Designing a minibinder for an Acidobacteriota PUA-like domain protein

The target was the rRNA small subunit methyltransferase F RNA-binding PUA-like domain-containing protein from an Acidobacteriota bacterium.

Target sequence: MKHLPFIEIDGEPYARWWRDRFDPENDPFLRMRFYQRGRAKIWVGTAGIANLRSTRTDAVGIHLLRIGGRFWKPTSAGIVAFGGSARASVIDLDRHETVKFLAGEDVRLAKDDVRREVLPRGFIAVRYHGVAIGCAEWHGGEVVTSLIPKNQRIKKIDL

Starting binder: RRRRRSPPLAFLDGDGRRRRARLETVSTLDEDTNTITATLTLTDDDDGEERTRTASRRRDADDDEVVYYIPLRDKDGDLIVIPFLVSFDFR

Predicted structure:
Amino acid sequence: MKHLPFIEIDGEPYARWWRDRFDPENDPFLRMRFYQRGRAKIWVGTAGIANLRSTRTDAVGIHLLRIGGRFWKPTSAGIVAFGGSARASVIDLDRHETVKFLAGEDVRLAKDDVRREVLPRGFIAVRYHGVAIGCAEWHGGEVVTSLIPKNQRIKKIDL
Amino acid sequence: RRRRRSPPLAFLDGDGRRRRARLETVSTLDEDTNTITATLTLTDDDDGEERTRTASRRRDADDDEVVYYIPLRDKDGDLIVIPFLVSFDFR
């Protein structure tokens, strides 16, 4: 992969999308700048992010959204960093559900599960005990699909 | 080689109680393979127990920033999950 620059952009469309989707309690992006990398990657960082980097080898912030597809997709990193204050499009998991989710396994919701009453279709934030832990996808059925990337999954929780 | 010591981390256990831990990250670059390896050591201030994760990626990869999950048990045996954002190129 060749080096692609971070290009600072107007963040308002992406901040608005996030607010519309997750209805956060507070402004999660206060004092933050937005960057685009290539056509599809929206990043968020602090004001000093460009001064830290003259190459692409260092992390310059958090990859928040992928916009190249039909629907904008929040990343697991974005949800971990900014999803804890979500009031909408969020599911709170219990311990057993969380173990399955972190392993990349489907989480099943019973037909009468009350969480289905408020959960919209599409990409959702996943929380455990108030901590945002990643992104999932739900389409109105019994299955919440874990979107934890394969290289970040915990297959065996040996506590 | 780069060594980084974070300020104490505060996190919630299974009952919502606050705990503190220290995180140290050591990164090395293997220039022959263009690969950065990061070792993350979390030390729980309550019992001094260390937990370590090691991760590698190529420096020229255009991958997203990686989240690592550090599962712990609190004093009562309940699961705690600490999501940690790792940049392989932190200085």

All structures and outcomes here are computed judgments of the interface, untested by experiment.

The first variant, Y69F, R73T and L79W, underperformed the starting design in silico. These swaps lay in the binder's fifth and sixth strands, but neither design docked convincingly, so contacts could not explain the difference.

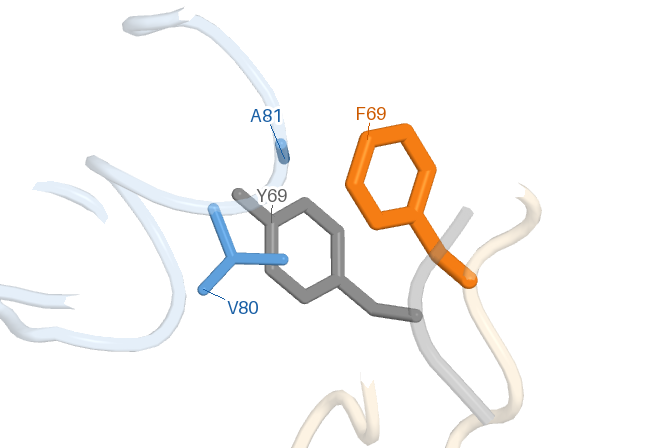
Y69F near target Val80 and Ala81, with the old binder overlaid on the new pose (old side chain gray, new orange, target blue). Each close-up shows one of several predicted models, with close polar atoms joined by dashes; the description keeps to bonds found in a majority of the models.

D62Y, E65K and V67F also underperformed. They removed acidic side chains from a loop and the fifth strand and enlarged a valine, still without a dependable placement on the target.

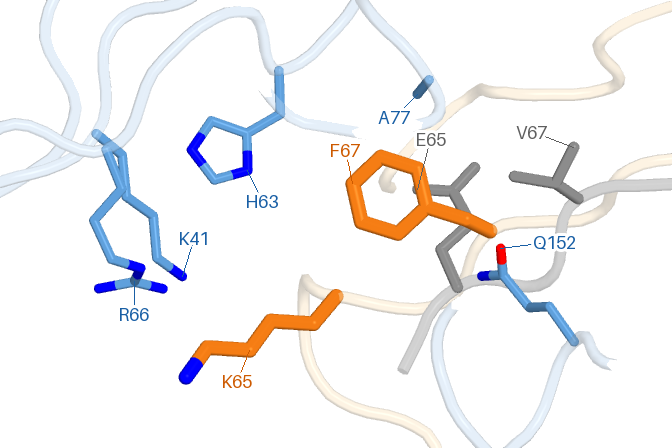
V67F and E65K near target Lys41, His63, Ala77 and Gln152, with the old binder overlaid on the new pose.

With A61S, V67S and L79I, the binder again underperformed. Its position remained uncertain, and the starting design stayed the parent.

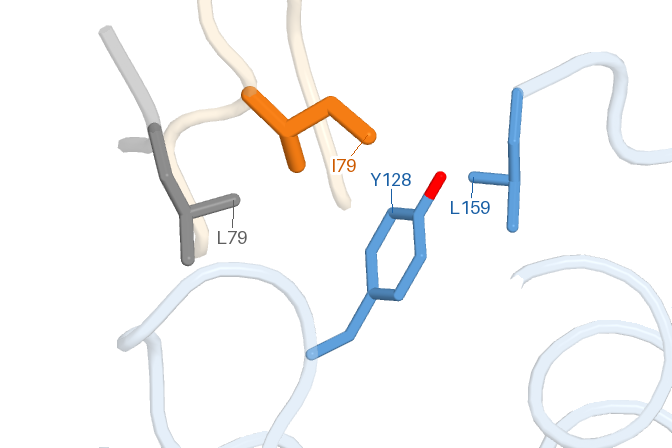
L79I near target Tyr128 and Leu159, with the old binder overlaid on the new pose.

R2Y, A55L and L85I together outperformed the start in silico and became the parent. A definite binding mode emerged, with the sixth strand's Ile85 resting against target Ile62, Ala77 and Val80. Isoleucine favors strands and plausibly suited this hydrophobic patch. Binder Tyr2 and Leu55 made no lasting contact but may have helped indirectly.

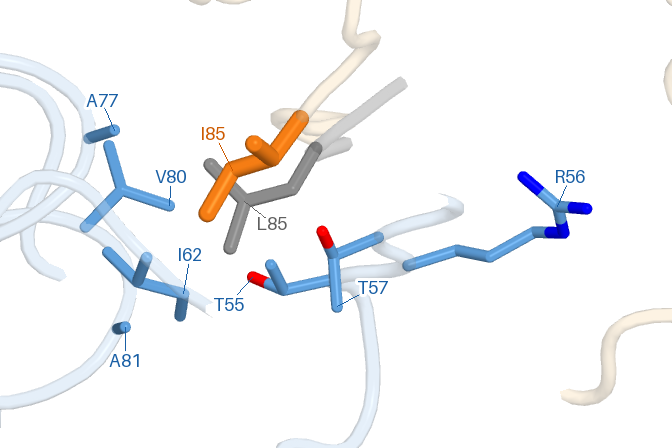
L85I beside target Ile62, Ala77 and Val80.

The variant carrying S6R, R53Q and I85L underperformed badly, and its docking became unreliable. In the parent, Ser6 had no steady partner and Arg53 only grazed target Arg153 and Ile154, making the loss of the well-seated Ile85 the likeliest cause.

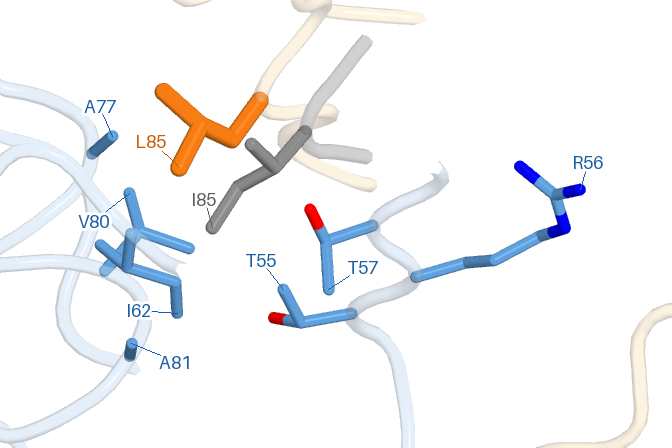
I85L near target Ile62, Ala77 and Val80, with the variant overlaid on the parent's pose.

D64P, L79K and I85L underperformed by a wide margin, leaving no trustworthy pose. Binder Asp64 had formed salt bridges with target Arg37 and Lys41, which proline cannot do. Leu79 had lain against target Arg95, Tyr128 and Leu159, where lysine would bring like charges together. Either swap, or the return of Leu85, could have been responsible.

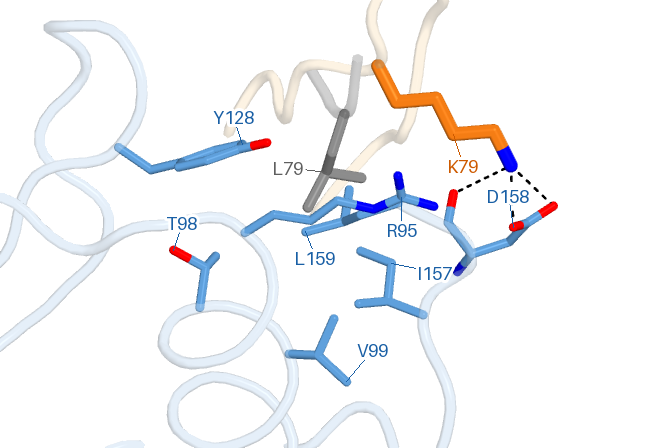
L79K near target Arg95, Tyr128 and Leu159.

A61S, E65Q and D78E outperformed the parent and were kept. The pose shifted, and Gln65 retained glutamate's contacts with target Trp43, Ala77 and the His63 backbone, losing Ile62 but adding a hydrogen bond to the Gly61 backbone. An amide can donate to backbone carbonyls, which may have helped. The longer Glu78 reached target Tyr128 and His129, where aspartate had made no steady contact, while Ser61 found no partner.

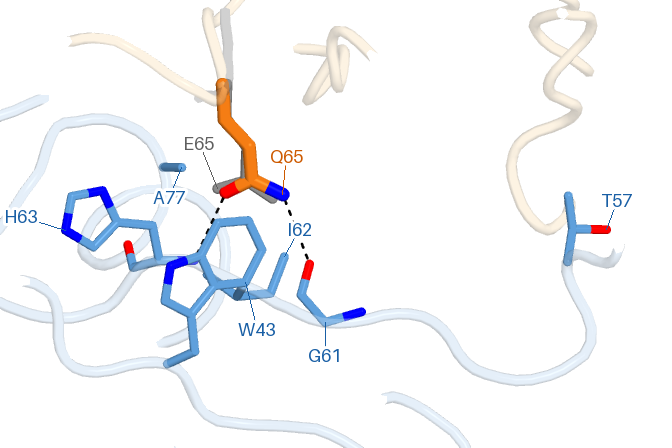
E65Q beside target Trp43, Gly61, His63 and Ala77.

A steep underperformance followed D64I, V67N and R73W, and the binder could no longer be placed with confidence. Isoleucine forfeited Asp64's salt bridges, and asparagine put a polar group where Val67 had met the target's helical Ser76, Ala77 and Val80. These costs may have outweighed any relief from removing Arg73's charge near target Arg95.

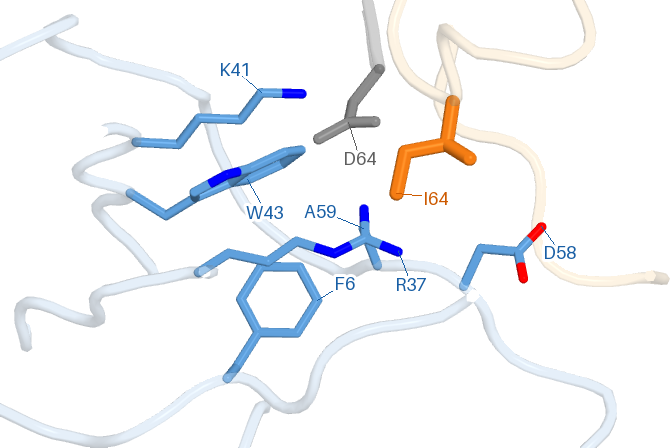
D64I near target Arg37, Lys41 and Trp43.

R3M, Y69F and R91Y performed on a par with the parent and were not adopted. Phe69 kept tyrosine's contacts with target Leu102, Ile133, Ile148 and Ile154 but lost the hydrogen bond to the Ile133 backbone. The ring therefore seemed more important than the hydroxyl, although new bonds from binder Arg53 to the target backbone may have compensated. The other swapped residues remained peripheral.

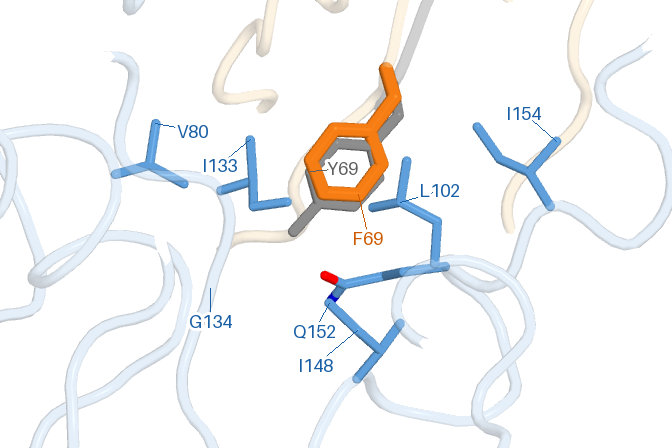
Y69F among target Leu102, Ile133, Ile148 and Ile154.

The combination of D62Y, V67E and L79W heavily underperformed, with no credible docking. It removed Asp62's salt bridges to target Lys41 and Arg66, put a charge in Val67's largely nonpolar site, and introduced a bulky ring where Leu79 had met target Tyr128 and Ile157.

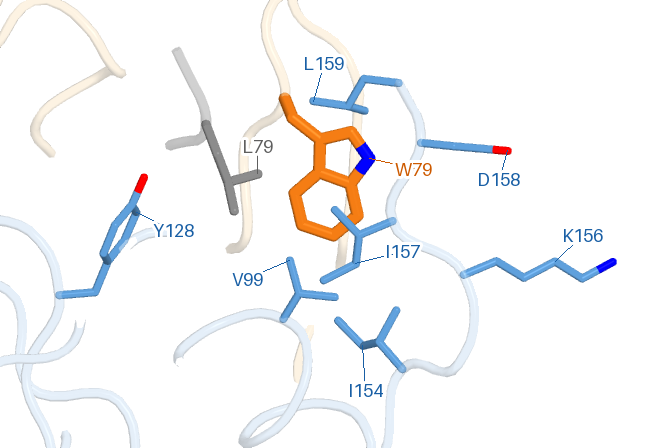
L79W near target Tyr128, Ile157 and Leu159, with the variant overlaid on the parent's pose.

E24P, T28V and F90L outperformed the parent in silico and replaced it. Pro24 gained a backbone hydrogen bond to target Thr57, Val28 made no stable contact, and Leu90 merely brushed target His3, which phenylalanine had engaged more fully. As the pose moved, binder Ser61 bonded to target Asn151 and binder Arg73 to the target's Asp158 backbone, while binder Asp62 lost its salt bridge to Arg66. The benefit may have come from this overall reseating.

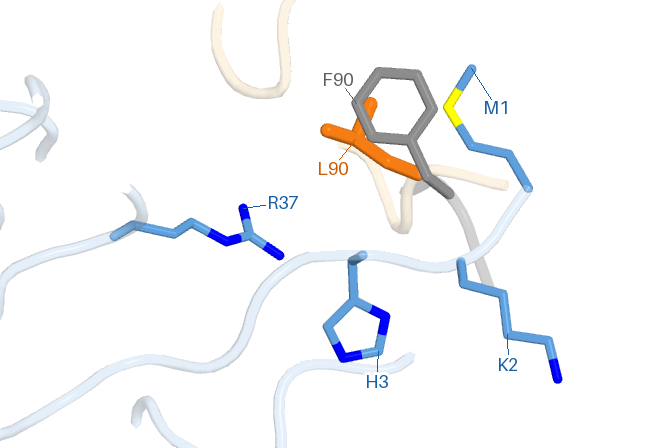
F90L beside target His3 and Arg37.

The pair I85K and R91E underperformed severely and lost the defined binding mode. Arg91 had only skimmed the target's N-terminus, so the more probable culprit was a charged lysine facing target Ile62, Ala77 and Val80.

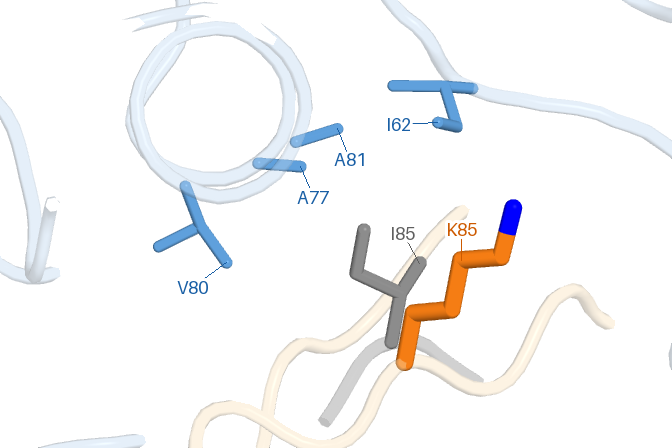
I85K near target Ile62, Ala77 and Val80.

V28R and S87G underperformed the parent, with a shift in pose. Position 28 had no steady contact either way, but Gly87 lost serine's main-chain hydrogen bond to target Arg56. Glycine can make the same bond, so its flexibility may have loosened the sixth strand.

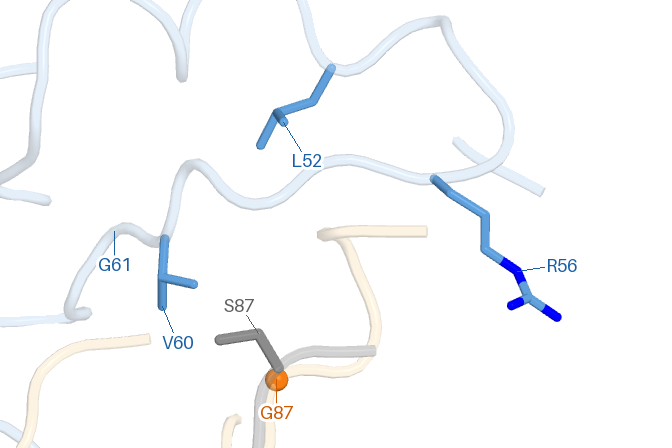
S87G near target Arg56 and Gly61.

Swapping in D64N, L79V and V81I gave a variant that underperformed. Asn64 offered only a hydrogen bond to target Arg37 in place of aspartate's salt bridges and Trp43 contact. The shorter Val79 kept its backbone bond to target Tyr128 but traded packing against Arg95, Tyr128 and Ile157 for Leu159. Ile81 touched target Leu102 and Tyr128 as valine had, so the other swaps looked more costly.

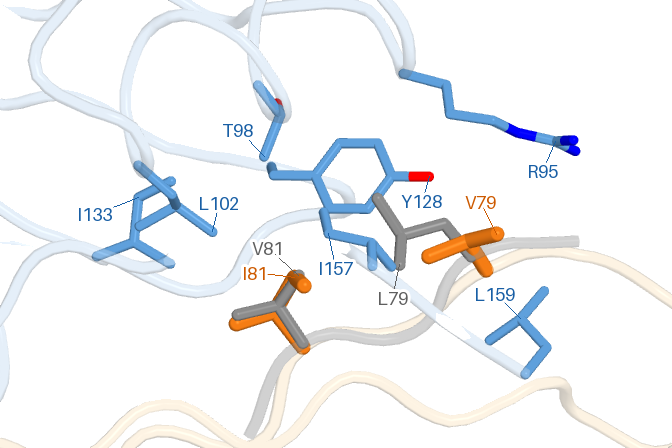
L79V and V81I near target Arg95, Leu102, Tyr128 and Leu159.

R57I with R91N outperformed the parent and was carried forward. Asn91 made a backbone hydrogen bond to target His3 and leaned on Leu52, perhaps securing a C-terminus that had made only glancing contact. Binder Ile57, like the arginine before it, had no consistent partner, though it may have stabilized the fourth strand.

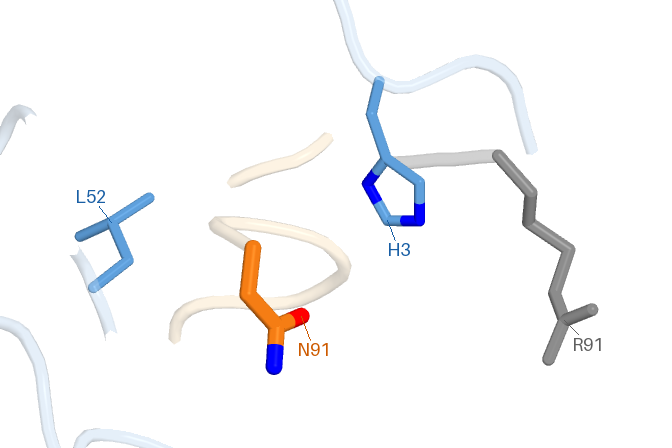
R91N beside target His3 and Leu52, with the old binder overlaid on the new pose.

G14P, S87D and F88T underperformed markedly. None of the new residues held a contact, and Ser87's light touch on target Gly61 disappeared. The pose shifted, and despite some new polar contacts, binder Val26 left target Thr57 and binder Leu90 left target Phe6 and Trp43. That lost packing may explain the drop.

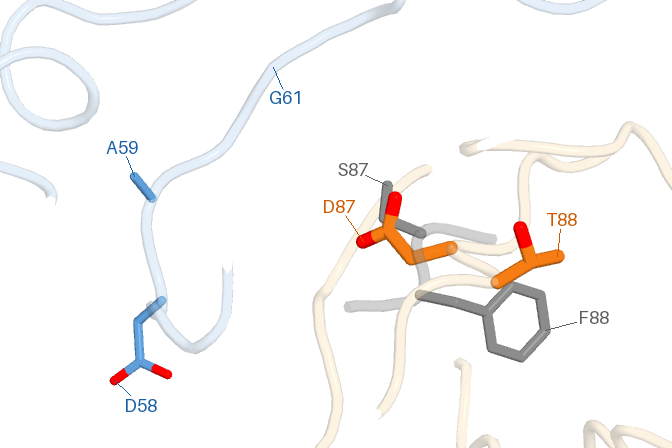
S87D and F88T near target Asp58, Ala59 and Gly61.

The best design was the R57I and R91N variant, which also inherited R2Y, A55L, L85I, A61S, E65Q, D78E, E24P, T28V and F90L. It far outperformed the start in silico and had a confidently predicted interface.

Final binder: RYRRRSPPLAFLDGDGRRRRARLPTVSVLDEDTNTITATLTLTDDDDGEERTRTLSIRRDSDDDQVVYYIPLRDKDGELIVIPFIVSFDLN

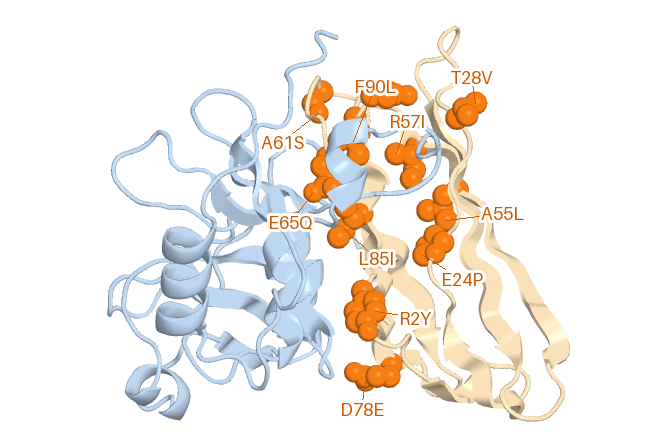
The final complex, with the target pale blue, the binder pale orange and side chains differing from the start as orange spheres.

For this target, the predictions favor hydrophobic side chains along the binder's fifth and sixth strands, although no swap was tested alone. Isoleucine at 85 and valine at 67 cover the target's Ala77 and Val80, and an aromatic ring at 69 meets target Leu102, Ile133, Ile148 and Ile154. Leucine at 79 and a small aliphatic residue at 81 lie against target Tyr128, while Leu90 in the binder's tail reaches target Phe6, Trp43 and Leu52.

Around this core, the models prefer aspartate at 64 for target Arg37 and Lys41, glutamine at 65 for the target backbone at Gly61 and His63, glutamate at 78 for target Arg95 and Tyr128, and asparagine at 91 by target His3 and Leu52. They argue against neutralizing Asp64, putting polar or charged groups at 67, replacing Leu79 with lysine, tryptophan or valine, placing leucine or lysine at 85, or disturbing the end of the sixth strand around Ser87.